Editing a nanobody against a Rhizophagus Trm112p-domain protein

The starting design is a nanobody (VHH) that sits against a Trm112p-domain-containing protein from Rhizophagus, using its framework as well as all three CDR loops. Every pose and outcome here comes from structure prediction, and none has been measured.

Starting design: QLQLVESGGGLVQAGGSMRLSCAASGSISGYLMGWHRQAPGKQRELVAAIRDDYIYYDDSVKGRFTISRDNTKNTVYLQMNSLKVEDTAVYYCARGDKRRPGFAYWGQGTQVTVSS

Target: MRLVTHNMLQCHVKGCNSNNFPLQLSDVEIEIQETDFNPKFLRNMLSKLEWNALVKTALEINITTLPNVLPNDLDEEFLKMLHRVLLETHIKQGQMICPNCNHTYPIKDGIPNMLLSETET

The predicted pose of the binder on its target:
Amino acid sequence: MRLVTHNMLQCHVKGCNSNNFPLQLSDVEIEIQETDFNPKFLRNMLSKLEWNALVKTALEINITTLPNVLPNDLDEEFLKMLHRVLLETHIKQGQMICPNCNHTYPIKDGIPNMLLSETET
Amino acid sequence: QLQLVESGGGLVQAGGSMRLSCAASGSISGYLMGWHRQAPGKQRELVAAIRDDYIYYDDSVKGRFTISRDNTKNTVYLQMNSLKVEDTAVYYCARGDKRRPGFAYWGQGTQVTVSS
Repeated sequence: MRLVTHNMLQCHVKGCNSNNFPLQLSDVEIEIQETDFNPKFLRNMLSKLEWNALVKTALEINITTLPNVLPNDLDEEFLKMLHRVLLETHIKQGQMICPNCNHTYPIKDGIPNMLLSETET
Repeated sequence: QLQLVESGGGLVQAGGSMRLSCAASGSISGYLMGWHRQAPGKQRELVAAIRDDYIYYDDSVKGRFTISRDNTKNTVYLQMNSLKVEDTAVYYCARGDKRRPGFAYWGQGTQVTVSS
């Protein structure tokens, strides 16, 4: 699972309606998978990102290269750094925990399991 | 093994101030240092972090909390102003590791209780 995907995931347990994003990473294994740099895609994606959640999640995996505030000047150096963090950083194993209801979403072989039981929906 | 010891917690009225200290038994220079908190029945959450000149605050504490460090004393501080009841938690100091994701070393925690 890429960090861009994580930035879009929210707890969906029935009755969990606040403080349910971002999901907290726990016991994760990280893999870097290189992919082609696409600055046009990144520029378009920026308006859709939950930036503060991305910074917090990156710190949980010891990534300190993101600015706290999204800069106005999106130079190539910034976009290359963002590409490495957002698109090349993969969570292969571990879990995500809802900070509100403590529900756990496992990650196996890079795939988050967002399925809920009948009682949780 | 690196040891982290928090101090300065206690009882404070809402709107009050408190300063937490975290003494490390080894170097903190060049490491990511973090303050986390855990409220009853909640998961532990990152509140603030510092590495060199890089500083992070959670949105819930921006403008109220200030993280700082003294590398010569291997100590990290959390100044907490305008405290709210929802800031009530056990506060943990943590240090990252250069080789592994996340925070590798944790203190025992210090209780902060904000009364109305």

Numbering is sequential along each chain. Binder L32, L46, Y54 and Y56 gather around L59 on a target helix, while binder E45 and D58 form salt bridges with target K56. In CDR2, R51, Y54 and I55 hydrogen-bond to the target loop running from T64 to N68. CDR3 meets target I30, E60, I61 and N62, and framework residues G41 to R44 reach target Q24, I97, N100 and N102. Each step is compared with the parent, meaning the best design so far.

1. What does L32->F in CDR1 do? Result: The variant performs about as well as the parent in silico and is not kept. The pose changes, but phenylalanine rests against target L59 and T64 as leucine does, which suggests that either hydrophobic side chain can cover this patch.

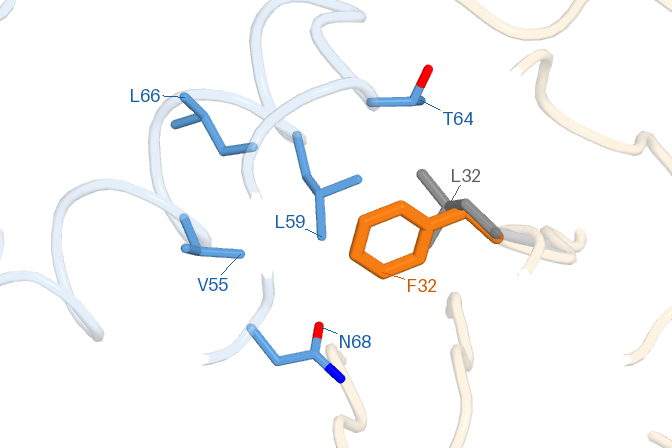
L32->F near target L59 and T64, with the old binder laid onto the new pose, the old side chain in gray, the new one in orange and target residues in blue. The close-ups each come from a single predicted structure, whose polar contacts are dashed; the text counts only contacts that most of the models share.

2. How does Y54->R in CDR2 fare? Result: It underperforms in silico, so Y54 stays. The tyrosine lies against target L59 and T64 and hydrogen-bonds to target N68 and the L66 backbone. With arginine, no reliable pose emerges. A flexible, charged chain is probably a poor substitute for a rigid ring with a polar tip.

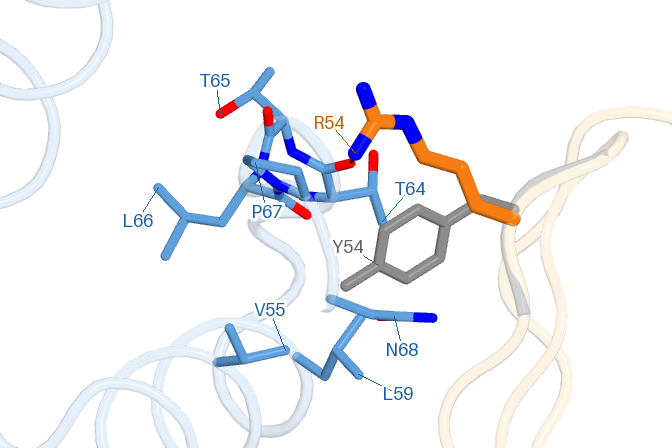
Y54->R beside target L59, T64, L66 and N68.

3. What about Y54->L at the same position? Result: This edit is predicted to diminish binding and is dropped. The variant cannot be placed with confidence. Leucine is hydrophobic enough to suit target L59, but it is shorter than tyrosine and its side chain cannot hydrogen-bond to the target loop, which may explain the loss.

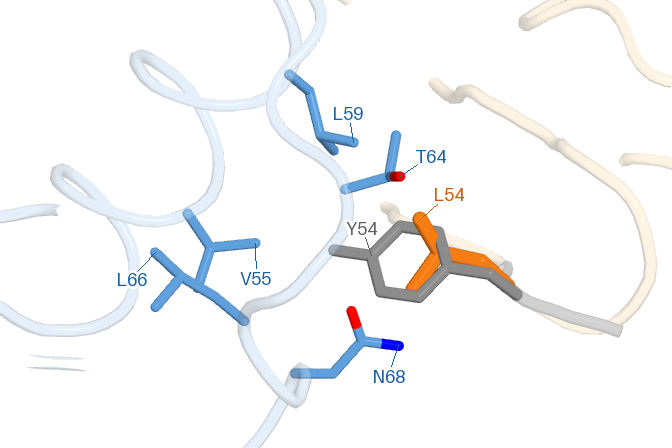
Y54->L with target V55, L59, T64, L66 and N68.

4. What follows from G102->Q in CDR3? Result: The variant outperforms the parent in silico by a wide margin and replaces it. Glycine's backbone hydrogen bond to the backbone of target E60 gives way to glutamine packing against target D27 and V28. Target E60 finds new partners, a hydrogen bond from binder H36 and packing from binder F103. Meanwhile binder K42 loses its bond to target N100, and binder Y54 and P101 come off target T64 and I61, respectively. The gain may owe as much to the rearrangement around E60 as to glutamine's own contacts.

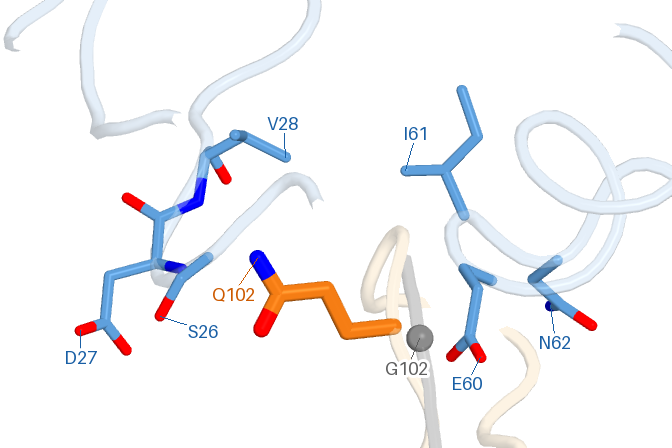
G102->Q among target D27, V28, E60 and I61.

5. With Q102 in place, how does I55->T in CDR2 compare? Result: It is predicted to destabilize the complex, and I55 is retained. Both residues bond to target N68 through the backbone, so that contact does not explain the difference. The bond from binder H36 to target E60 disappears, hinting at an indirect effect.

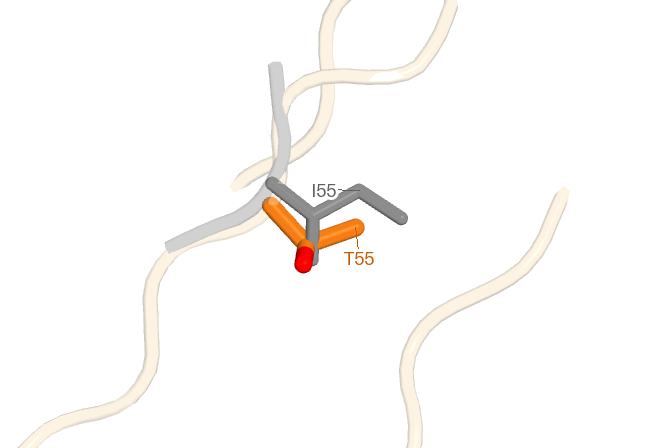
I55->T, with no target residue near enough to draw.

6. What is the effect of L32->D in CDR1? Result: The edit is predicted to diminish binding sharply and is discarded. Leucine covers target L59 and T64, whereas the aspartate variant has no dependable pose. Burying a carboxylate against a leucine is costly, and that is the likely trouble here.

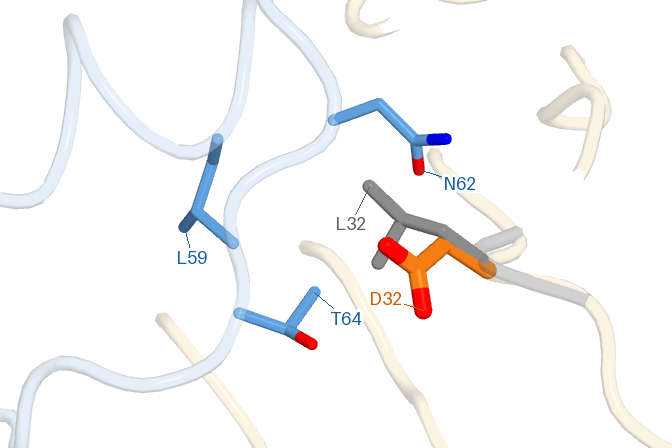
L32->D laid onto the parent's pose, near target L59, N62 and T64.

7. Does D97->N in CDR3 make a difference? Result: The variant underperforms in silico, so D97 remains. The backbone hydrogen bond to target N62 is present with either residue. Aspartate's charge may help to hold the loop in shape, but the contacts offer no explanation.

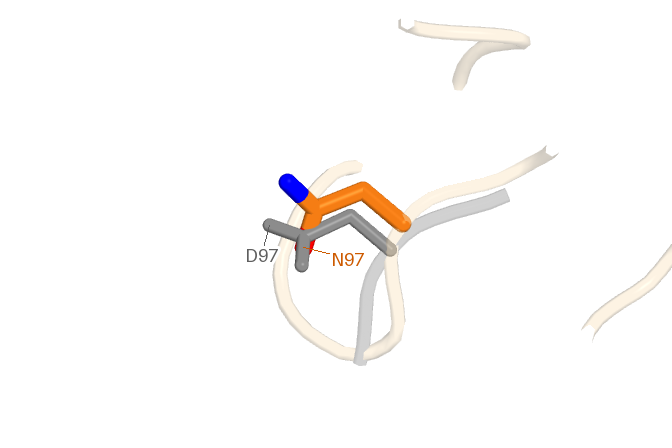
D97->N, with no target residue within drawing range.

8. How does the design respond to Y54->F in CDR2? Result: The edit is predicted to destabilize the complex severely and is not kept. In this parent, Y54 leans on target L59 and bonds to target N68 and the L66 backbone. Phenylalanine lacks only the hydroxyl, yet the pose becomes uncertain, which points to that group's hydrogen bonding as an anchor.

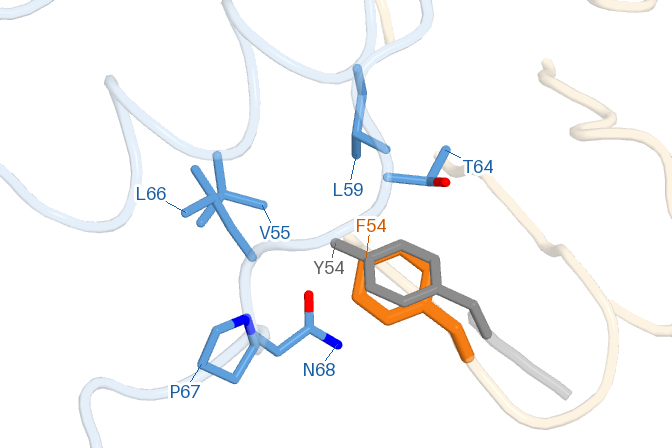
Y54->F next to target L59, L66, P67 and N68.

9. What happens with Y54->I? Result: It underperforms heavily in silico, and the parent stands. No convincing pose is found. The short, branched isoleucine has neither the ring that meets target L59 nor a hydroxyl for the target loop, so hydrophobicity alone appears insufficient.

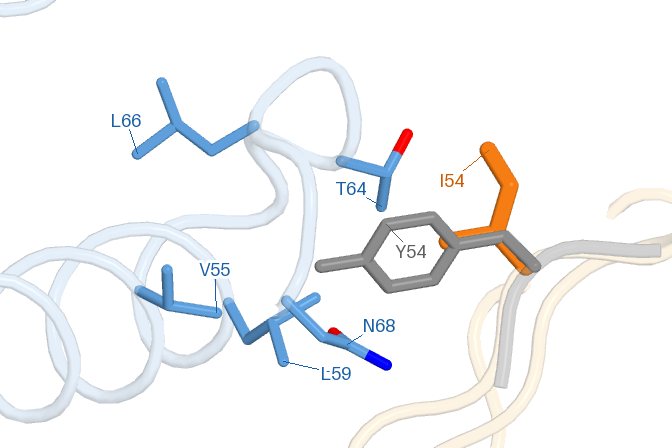
Y54->I alongside target V55, L59, L66 and N68.

10. What does F103->R in CDR3 do? Result: It is predicted to diminish binding greatly, so F103 stays. The phenylalanine ring lies against target E60. Arginine could in principle pair with that glutamate, but the variant cannot be placed reliably. The site seems to need the ring's packing more than an opposite charge.

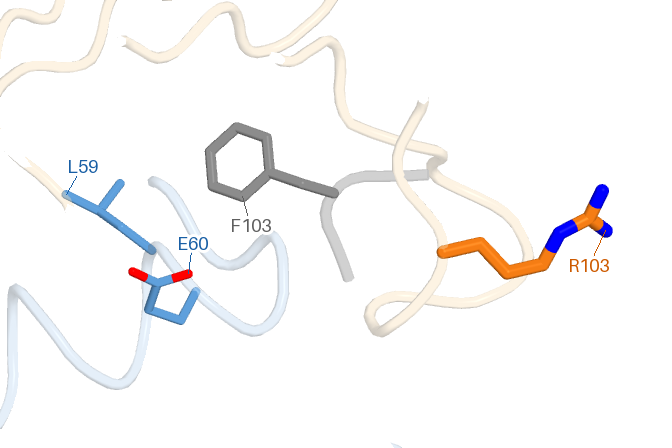
F103->R laid onto the parent's pose, beside target L59 and E60.

11. How does R51->K in CDR2 compare? Result: This edit is predicted to boost binding and is carried forward. Arginine both touches and hydrogen-bonds to target T64, while lysine keeps only the packing in this model. Binder Q43 also loses its packing against target P99 and N102. These losses do not explain a gain, though the slimmer lysine may fit more easily beside the target loop.

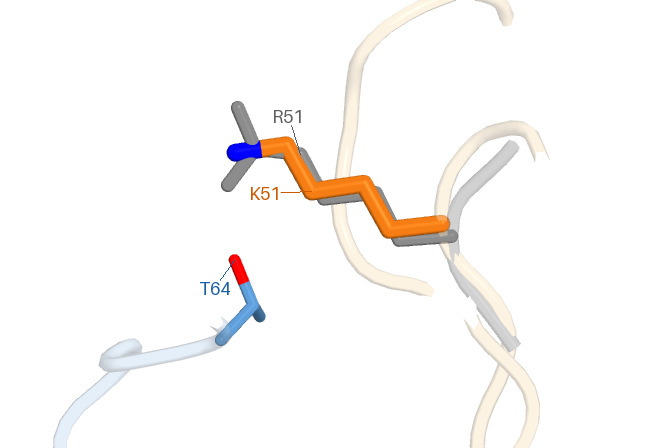
R51->K next to target T64.

12. With K51 in the parent, what does F103->R do now? Result: The variant again underperforms by a wide margin in silico and is dropped. Arginine gives up the ring's contact with target E60 and only grazes target N62. The bond from binder H36 to target E60 and the salt bridge from binder E45 to target K56 also vanish, suggesting that F103 helps to seat the framework against the helix.

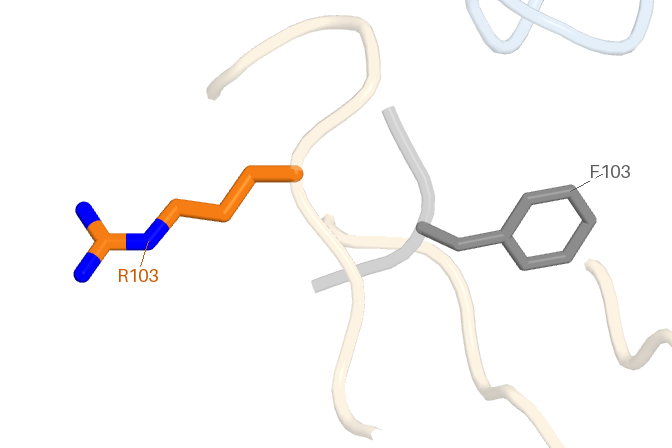
F103->R with the old binder laid onto the new pose and no target residue close enough to show.

13. What comes of D97->A in CDR3? Result: It is predicted to destabilize the complex, and D97 is kept. Alanine preserves the backbone bond to target N62, so the contacts again leave the outcome unexplained. Both alanine and asparagine remove a negative charge, which may be what matters.

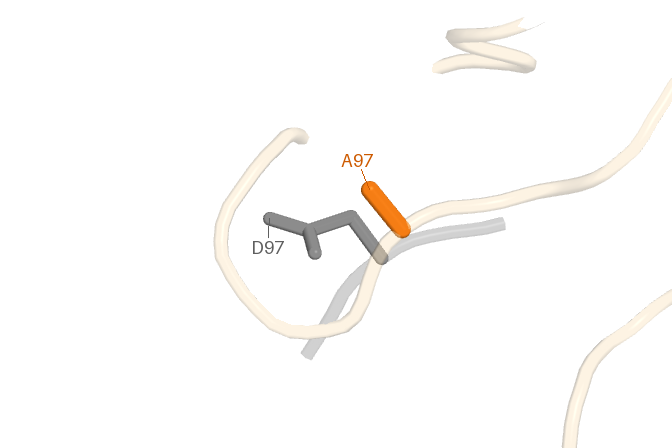
D97->A, with no target residue near enough to appear.

14. How does P101->L in CDR3 fare? Result: It outperforms the parent in silico and takes its place. Proline touches target I30, whereas leucine reaches both I30 and I61, plausibly burying more of the hydrophobic surface between strand and helix. Binder Y54 loses its bond to the target L66 backbone, so that particular bond appears dispensable.

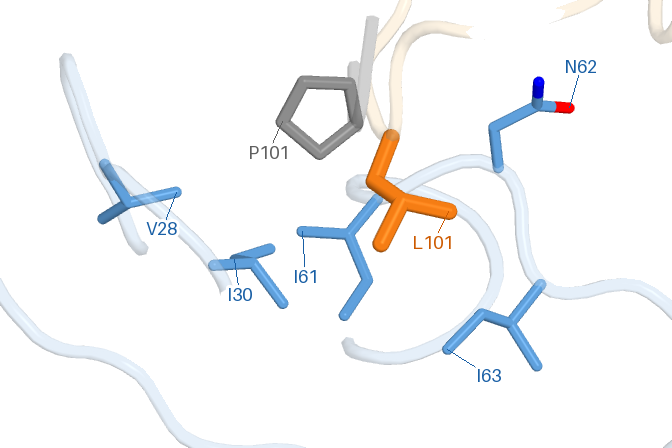
P101->L among target V28, I30, I61 and I63.

15. What does L32->G in CDR1 change? Result: The edit is predicted to destabilize the complex greatly, so L32 remains. Glycine has no side chain to lay against target L59 and T64, and no trustworthy pose results. Taken with the phenylalanine and aspartate variants, this suggests a need for nonpolar bulk.

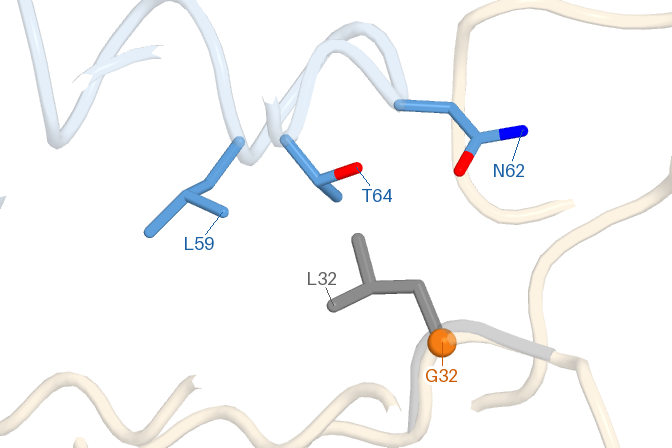
L32->G laid onto the parent's pose, with target L59, N62 and T64.

16. What follows from L101->Y in CDR3? Result: Tyrosine is predicted to stabilize the complex, and this variant becomes the parent. It keeps leucine's contacts with target I30 and I61 and adds target I32 and I63. The broad ring probably covers this isoleucine cluster more fully than leucine or proline can.

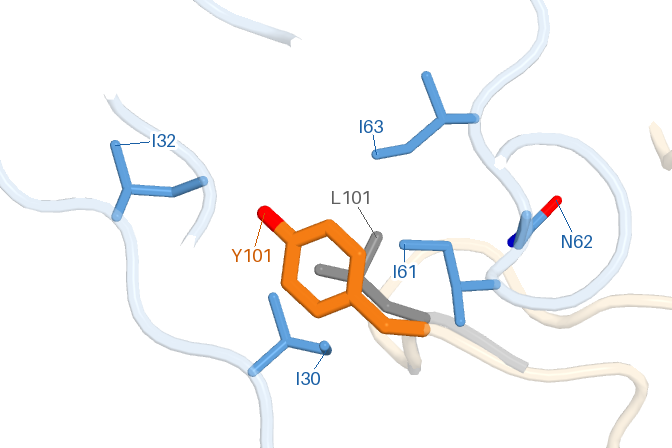
L101->Y against target I30, I32, I61 and I63.

17. How does G96->V in CDR3 compare? Result: It underperforms in silico and is not adopted. Glycine only brushes target N62, while valine packs against it, but the backbone bonds from binder D97 and R100 to N62 are lost. So is a bond from binder K51 to target T64 that this parent has. Binder E45 and Y56 regain contact with target K56, and binder D59 with target N52, evidently without compensating. The added bulk may push CDR3 out of position.

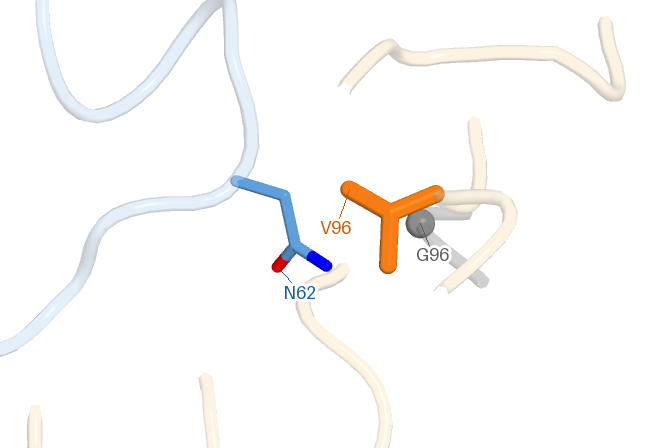
G96->V beside target N62.

The best design is the one from step 16, which carries R51->K, P101->Y (by way of leucine) and G102->Q. It far outperforms the starting design in silico, and its interface is predicted with confidence.

Final design: QLQLVESGGGLVQAGGSMRLSCAASGSISGYLMGWHRQAPGKQRELVAAIKDDYIYYDDSVKGRFTISRDNTKNTVYLQMNSLKVEDTAVYYCARGDKRRYQFAYWGQGTQVTVSS

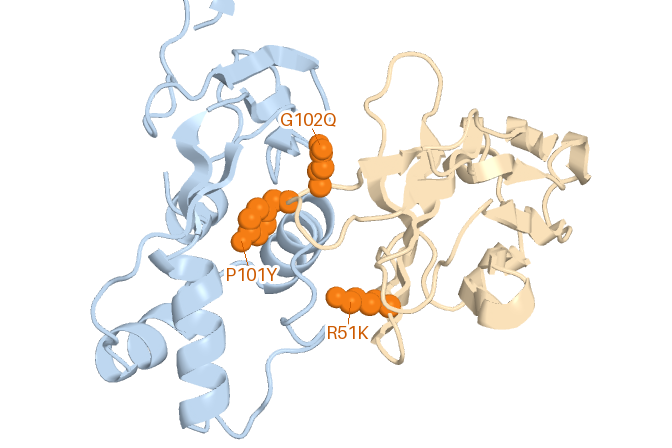
The whole final complex, with the target in pale blue, the binder in pale orange and the side chains that differ from the start as orange spheres.

The predictions favor a binder that covers two hydrophobic patches on this target. Around target L59, binder position 32 needs a sizeable nonpolar side chain, leucine or phenylalanine, and position 54 does best with tyrosine, which combines packing with a hydrogen bond to target N68. At the cluster of target I30, I32, I61 and I63, binder position 101 prefers tyrosine to leucine, and leucine to proline.

Target E60 is met by binder F103 and H36, an arrangement that appears when glutamine replaces glycine at 102, although Q102 is not itself among the final design's main contacts. Lysine is favored over arginine at binder position 51, beside target T64. Glycine at 96 seems to leave room for the CDR3 backbone to bond to target N62. Binder I55 and D97 are worth keeping even though they bond through the backbone. Binder L46 and Y56 on target L59, binder D58 on target K56, and framework G41, Q43 and R44 near target Q24 and N102 complete the modelled interface, but no step tests them.

The predictions argue against aspartate or glycine at binder position 32, replacing the tyrosine at 54 even with phenylalanine, arginine at 103, threonine at 55, valine at 96, and removing the negative charge at 97.